Interviewer: The target is NirD, the small subunit of nitrite reductase, from Pseudomonadota.

Its sequence is: MDKMTNWTDICDVNDILPNSGRAALYGGEQVAIFRITRNGKDAYFAVGNYDPCSGANVMSRGIVGNIGDKTVVASPVYKQHFCLDTGECLEEGQNLKTWPVRVEGDRVLLTS

The starting minibinder is: MKYITIFYEDGKFIVQWPDKNLIPEEEVTEEKALERFRLAKEKGYKAELVIEGGEPIIKDISEEEFIKEIEAAKNR

The two are predicted to dock like this:
């Protein structure tokens, strides 16, 4: 059992539109939280809002999609694709940082 | 260091200013966007301007640069 794991309440699940992202402050960093809706089920992913390829805080406005079996977000600036579950940049470039995300009831929670 | 990020797309301004845990995303007029920019800079934020269809992001822009780039984008 993970003792002393501190989950921080960020927002309501409906504060994030289906298949979209929304930015939040967590631990002094901007975190882009994505809600991916497929087959009537939601999955949540949290990646850095800082896009290392463009150098700006833009990832929450990125375009979600699929490349093969990977769920990705494309940078709104240079269109590099990042895997939402791992942060891996599919092109050559730096990866995104990820955070654990959990839903309890109607609340979206983050931890470090 | 915290950033205000202002998007200019399709003739509209969208402001992301992380002054709350869930960062507000606000569609505003040009006048309001400049007001937000000035206030954020006064409070020590750096500013980013993201112009759709134009050049890439101008990081940590000055007010003079902000106004210049917006006027240039409007005249495309």
């Amino acid at each position: 059992m993970d003792k002393m794991t501190n989950w921080t309440d960020i927002c309501d699940v409906n504060d994030i539109l289906p298949n979209s992202g929304r930015a939040a402050l967590y631990g002094g960093e901007q975190v882009a939280i994505f809600r991916i809706t497929r087959n009537g089920k939601d999955a949540y992913f949290a990646v850095g809002n800082y896009d290392p390829c463009s150098g700006a805080n833009v990832m929450s406005r990125g375009i979600v999609g699929n490349i093969g079996d990977k769920t990705v977000v494309a940078s709104p600036v240079y269109k590099q694709h990042f895997c939402l579950d791992t942060g891996e940049c599919l092109e050559e470039g730096q990866n995104l940082k990820t955070w654990p995300v959990r839903v309890e009831g109607d609340r979206v929670l983050l931890t470090s | 260091m915290k950033y205000i990020t202002i998007f200019y797309e399709d003739g509209k301004f969208i402001v992301q200013w992380p002054d709350k845990n869930l960062i507000p995303e606000e569609e505003v007029t040009e006048e309001k966007a400049l007001e937000r920019f000035r206030l954020a800079k006064e409070k020590g934020y750096k500013a980013e301007l993201v112009i759709e269809g134009g050049e890439p992001i101008i990081k940590d822009i000055s007010e003079e640069e902000f106004i210049k780039e917006i006027e240039a984008a409007k005249n495309r």

All structures and outcomes here come from computation, not from measurement.

If the binder's Gln16Phe + Asn21Glu variant were made, would it lose grip on the target?

Designer: Yes, its predicted grip loosens greatly. In the starting binder, Gln16 on strand 2 hydrogen-bonds to the target's Ser60, and loop residue Asn21 pairs backbone to backbone with the target's Leu25. The variant cannot be placed reliably on the target. The bulky ring or the new charge could be responsible, but this design cannot separate them.

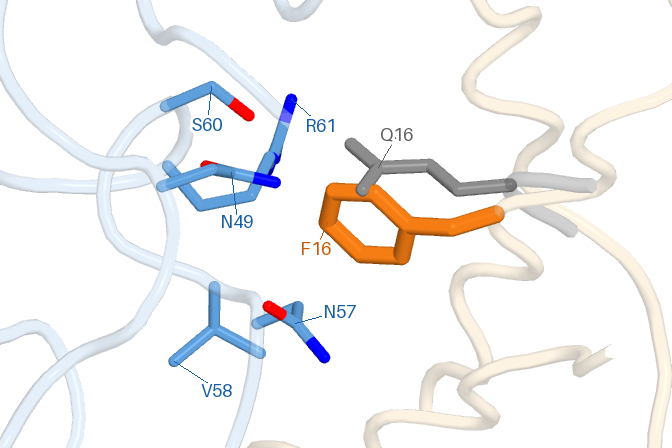
Gln16Phe, with the old side chain in gray, the new one in orange and target residues, including Ser60 and Arg61, in blue. Dashes in these pictures mark polar contacts in a single prediction; the text goes by what most predictions agree on, which may be fewer bonds.

Interviewer: Quick sanity check on Gln16Leu + Asn21Val: gain, loss, or wash?

Designer: A predicted gain, and this becomes the running best. The binder's Leu16 gives up the hydrogen bond and only grazes the target's Ser60 and Arg61. Its Val21 keeps the backbone bond to the target's Leu25 and adds packing against the target's Ile10. That hydrophobic contact plausibly helps, though neither swap can be credited alone.

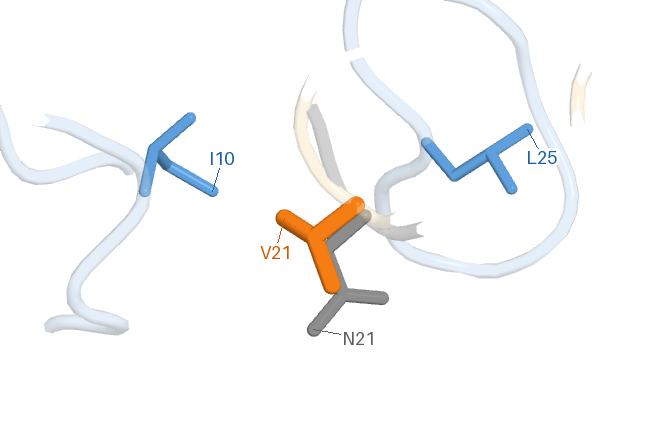
Asn21Val beside the target's Ile10 and Leu25.

Interviewer: Suppose Lys59Thr were present. Would this become a poorer binder?

Designer: No, it is predicted to be a better one, so the swap is carried forward. The loop lysine only brushes the target's Ser54 and Gly55, whereas threonine settles against the target's Ala56. A short side chain may fit this spot more easily. The gain comes despite the binder's Pro18 losing its packing against the target's Leu25.

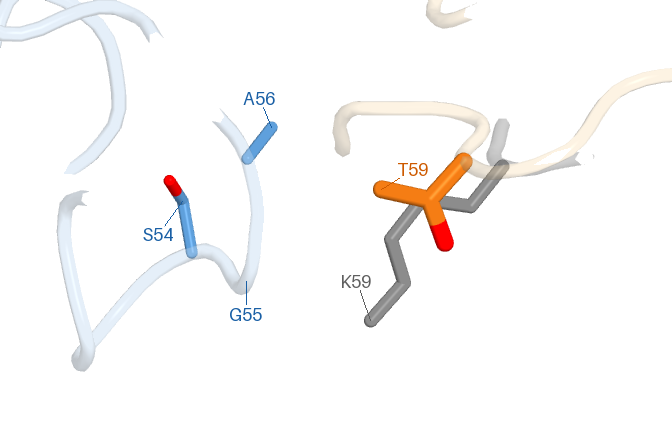
Lys59Thr beside the target's Ser54, Gly55 and Ala56.

Interviewer: Before I put Leu22Ile on the order sheet, does it hurt binding?

Designer: Yes, predicted binding suffers badly. From its loop, the binder's Leu22 lies against the target's Cys11, Asp15 and Arg22, and of these isoleucine keeps only Cys11. The two side chains are the same size, but isoleucine branches closer to the backbone, so shape probably matters here as well as hydrophobicity.

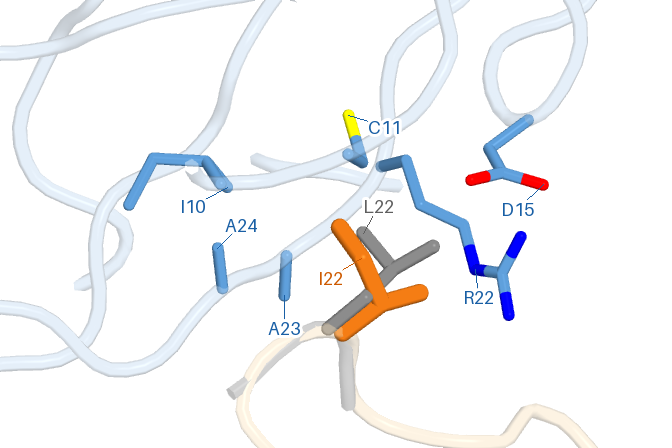
Leu22Ile among target residues including Cys11, Asp15 and Arg22.

Interviewer: How does Pro56Leu compare with the running best in affinity?

Designer: It is predicted to fall short. The loop proline just touches the target's Tyr78, while leucine finds no lasting contact. Elsewhere, the binder's Pro18 regains the target's Leu25, but the binder's Ile14 comes off the target's Arg61. Proline's rigidity may help hold the binder in position.

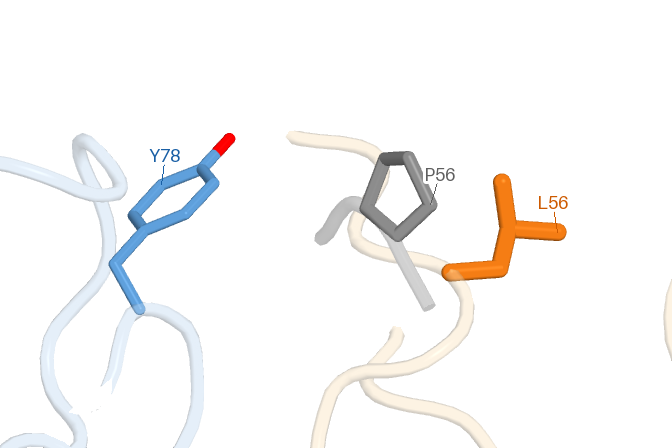
Pro56Leu near the target's Tyr78.

Interviewer: What does Leu22Lys + Pro56Gly do to how well the binder recognises the target?

Designer: Predicted recognition suffers severely. No dependable binding arrangement emerges, so there are no new contacts to read. Lysine puts a charge where leucine fits against the target's Cys11, Asp15 and Arg22, and glycine may loosen the loop near the target's Tyr78. Either could contribute.

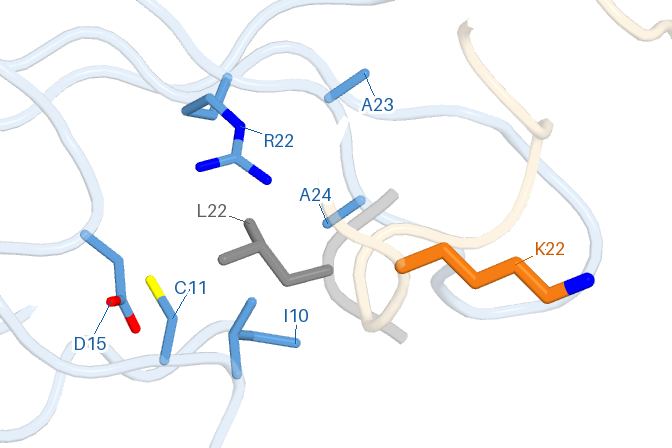
Leu22Lys overlaid on the earlier design's pose, near the target's Cys11, Asp15 and Arg22.

Interviewer: Would a Phe7Ala + Glu48Thr variant lose grip?

Designer: Yes, its modelled grip is far looser. The binder's Phe7, on strand 1, rests against the target's Val58 and Arg61. The binder's Glu48, on strand 4, contacts the target's Ala56 and Asn57, hydrogen-bonding to both the backbone and side chain of that asparagine. Alanine only skims the target's Arg61, and threonine its Ala56, which the binder's Thr59 also loses. Both replacements look too short, but their shares of the loss are unknown.

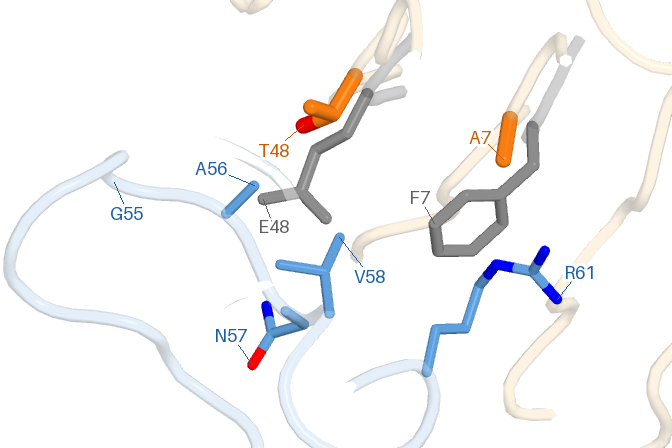
Phe7Ala + Glu48Thr beside target residues including Ala56, Asn57, Val58 and Arg61.

Interviewer: Phe7Tyr on its own: gain, loss, or wash?

Designer: A large predicted loss. Unlike phenylalanine, tyrosine holds no steady contact with the target's Val58 or Arg61, and the binder's Ile14 loses that arginine too. The only chemical difference is a hydroxyl, which suggests that the site tolerates extra length or polarity poorly.

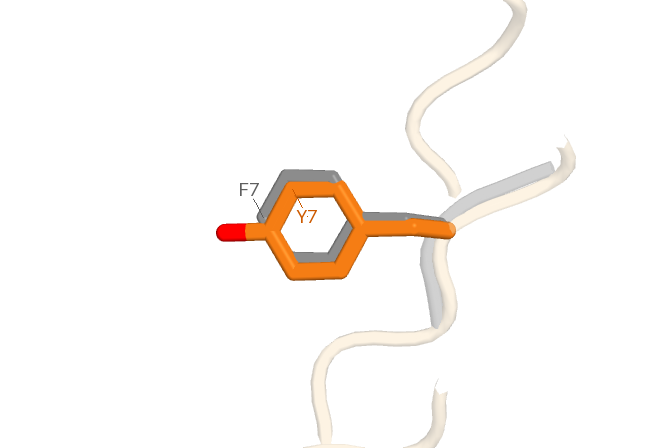
Phe7Tyr, with the old binder overlaid on the new pose and no target residue close enough to draw.

Interviewer: Suppose Ile14Leu + Glu48Tyr were present. Would the binder be poorer?

Designer: Yes, much poorer in the prediction. On strand 2, leucine still leans on the target's Arg61 as isoleucine does. Tyrosine keeps the target's Ala56 but loses glutamate's packing and hydrogen bonds with its Asn57. The binder's Thr59 also leaves that alanine, while its Pro18 regains the target's Leu25. The missing bonds are a likely cause, though the leucine may contribute.

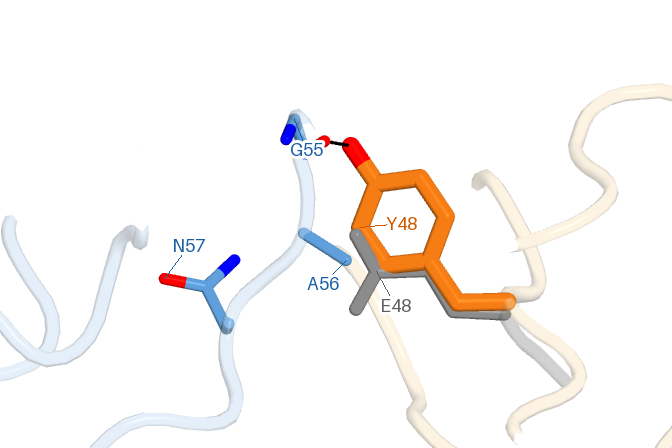
Glu48Tyr beside the target's Gly55, Ala56 and Asn57.

Interviewer: Before I order Val21Thr + Glu48Phe, does it hurt binding?

Designer: Yes, computed binding suffers greatly. Threonine, shaped like valine, preserves the contacts with the target's Ile10 and Leu25. Phenylalanine reaches the target's Ala56, but its ring cannot replace the hydrogen bonds to the neighbouring Asn57. The binder's Pro18 and Thr59 change contacts as in the previous design. Suspicion again falls on binder position 48, without isolating it.

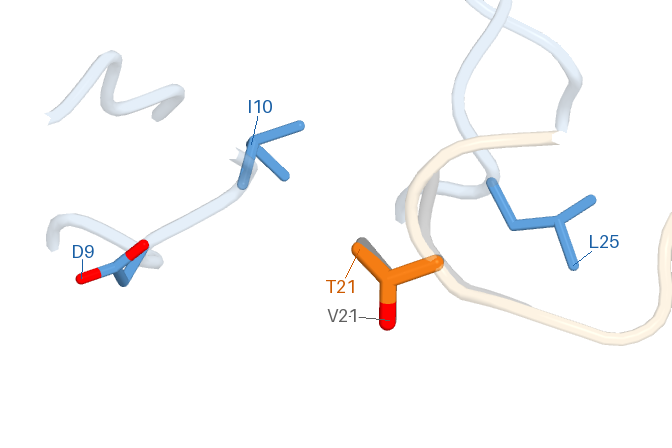
Val21Thr beside the target's Asp9, Ile10 and Leu25.

Interviewer: How does the affinity of Glu25His + Glu48Trp compare with the running best?

Designer: It is expected to fall far short. The binder's Glu25, on strand 3, forms a salt bridge with the target's Arg61, and the binder's Glu48 bonds to the target's Asn57. The variant has no trustworthy placement. A mostly neutral histidine and a bulky tryptophan are probably poor substitutes for those carboxylates.

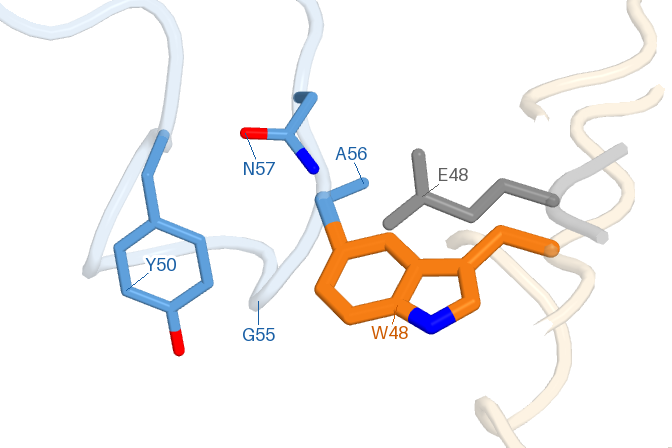
Glu48Trp near the target's Tyr50, Gly55, Ala56 and Asn57.

Interviewer: How does Ile14Lys affect recognition of the target?

Designer: Modelled recognition suffers heavily. Isoleucine offers a nonpolar surface to the target's Arg61, and with lysine the binder finds no convincing way to dock. A positive charge next to that arginine probably repels it, and may also compete for the binder's glutamates.

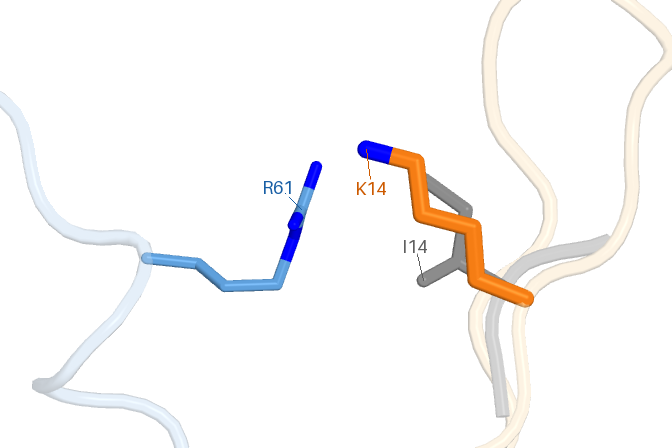
Ile14Lys overlaid on the earlier design's pose, beside the target's Arg61.

Interviewer: If Glu9Leu + Val21Ile were made, would it lose grip?

Designer: Yes, its predicted grip loosens. The binder's Glu9, on strand 1, makes a salt bridge to the target's Arg61, which leucine hardly reaches. Isoleucine retains valine's contacts with the target's Ile10 and Leu25. The binder's Pro18 picks up that same Leu25, and its Thr59 drops the target's Ala56. Losing the charge pair is the simplest explanation, though the swaps come together.

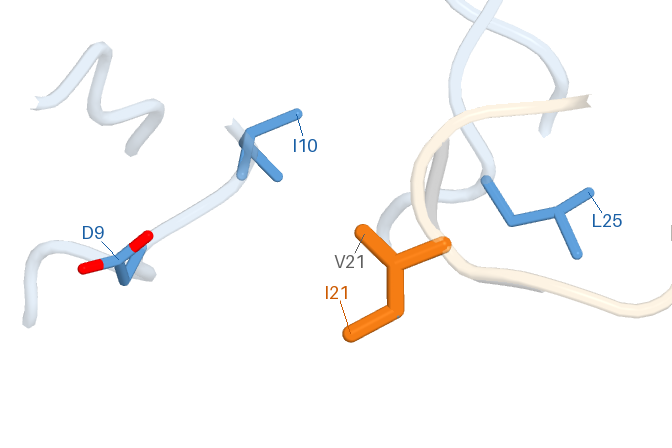
Val21Ile beside the target's Asp9, Ile10 and Leu25.

Interviewer: Quick check on Ile14Tyr + Lys20Gly: gain, loss, or wash?

Designer: A heavy computed loss. In the running best, Ile14 sits against the target's Arg61 and loop residue Lys20 lightly touches the target's Leu25. The variant's position is too uncertain to assign contacts. Tyrosine might crowd the arginine, or glycine might make the loop too flexible.

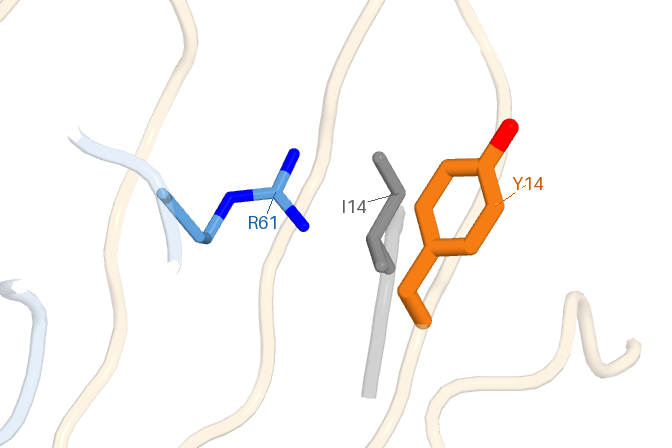
Ile14Tyr beside the target's Arg61.

Interviewer: Suppose Trp17Met were present. Would that make a poorer binder?

Designer: No, a better one by prediction, and it becomes the running best. Neither side chain at this loop position makes sustained contact with the target, and the binder's Thr59 even loses its packing against the target's Ala56. The contacts do not explain this gain.

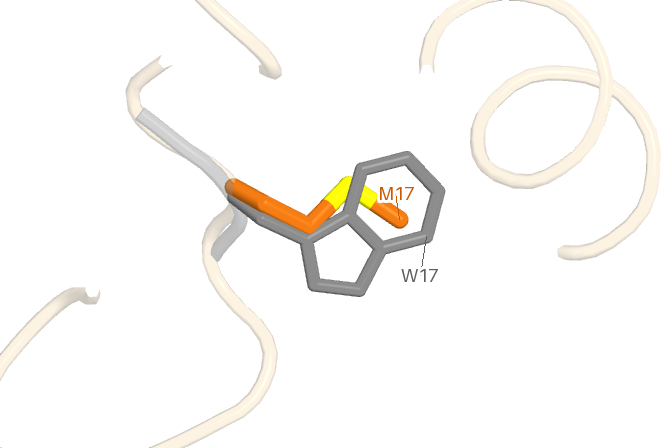
Trp17Met, with no target residue close enough to draw.

Interviewer: Before Ile57Leu goes on the order sheet, does it hurt binding?

Designer: No, it is predicted to be essentially neutral, and the running best keeps isoleucine. That loop residue nestles against the target's Ser54, Ala56 and Val77. Leucine retains the serine and alanine, so the valine contact seems dispensable for this swap.

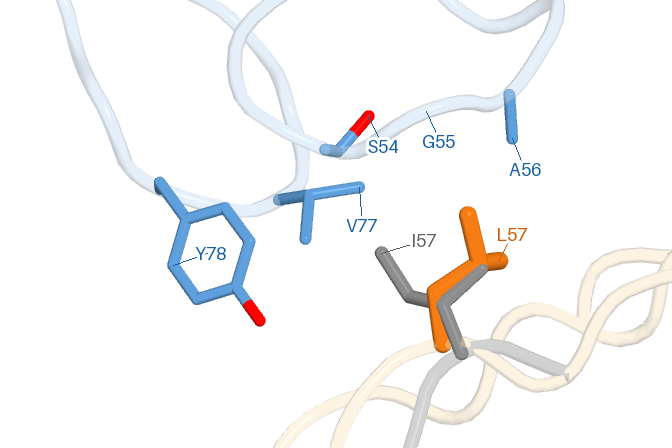
Ile57Leu among target residues including Ser54, Ala56 and Val77.

Interviewer: How does Glu55Ser compare with the running best in affinity?

Designer: Its predicted affinity is a close match, and the swap is not kept. Neither glutamate nor serine steadily engages the target from this loop, which may be why removing the charge matters so little.

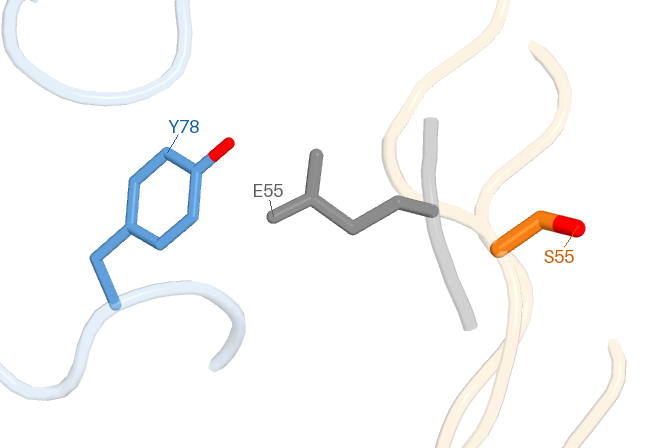
Glu55Ser near the target's Tyr78.

Interviewer: What is the effect of Lys20Tyr + Glu25Leu on recognition?

Designer: Predicted recognition suffers greatly, and no reliable complex emerges. Leucine cannot supply glutamate's salt bridge to the target's Arg61, and tyrosine puts a ring where lysine only brushes the target's Leu25. The lost charge is a plausible cause, but the binder's Glu25 is never changed alone.

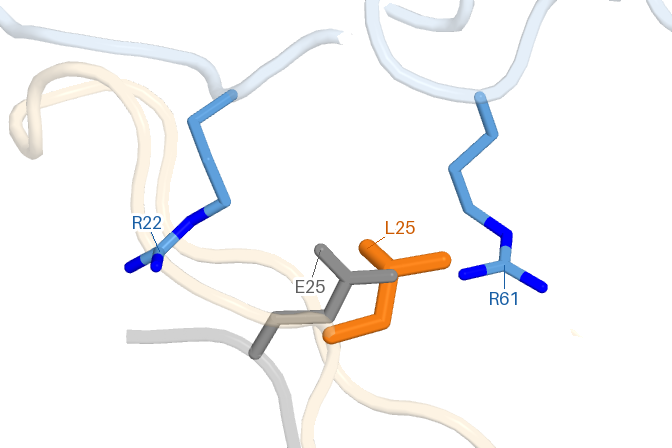
Glu25Leu overlaid on the earlier design's pose, near the target's Arg22 and Arg61.

Interviewer: Which design is best overall?

Designer: The one carrying Gln16Leu + Trp17Met + Asn21Val + Lys59Thr. It is predicted to bind far better than the start, and its interface is modelled with confidence.

Its sequence is: MKYITIFYEDGKFIVLMPDKVLIPEEEVTEEKALERFRLAKEKGYKAELVIEGGEPIITDISEEEFIKEIEAAKNR

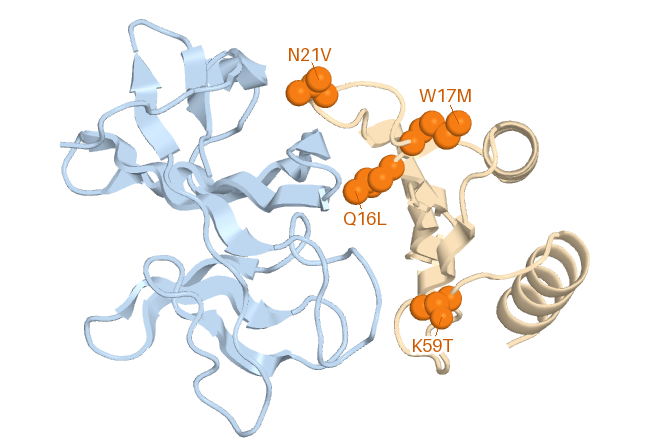
The final complex, with the target in pale blue, the binder in pale orange and the side chains from Gln16Leu + Trp17Met + Asn21Val + Lys59Thr as orange spheres.

Interviewer: What does this target want from a binder?

Designer: The predictions favor surrounding the target's Arg61 with both nonpolar surface and negative charge. The binder's Phe7 and Ile14 provide the packing, and its Glu9 and Glu25 the salt bridges.

They also favor a hydrophobic binder loop of Val21, Leu22 and Ile23. Its backbone hydrogen-bonds to the target's Arg22, Ala23 and Leu25, while its side chains cover a patch that includes the target's Ile10, Cys11, Asp15, Ala24 and Gln30. The binder's Tyr3 adds a backbone hydrogen bond to that glutamine.

At the target's loop around Ala56 and Asn57, the favored partners are the binder's Glu48 for hydrogen bonding and isoleucine or leucine at binder position 57 for packing. Methionine at binder position 17 and threonine at 59 are favored too, though neither holds a steady contact in the final complex.

The clearest things to avoid in the binder are a hydroxyl on the ring at 7, a positive charge at 14, isoleucine at 22 and leucine in place of Pro56. On the less direct evidence of paired swaps, the predictions also favor keeping the glutamates at 9, 25 and 48 over trading them for uncharged side chains, however large.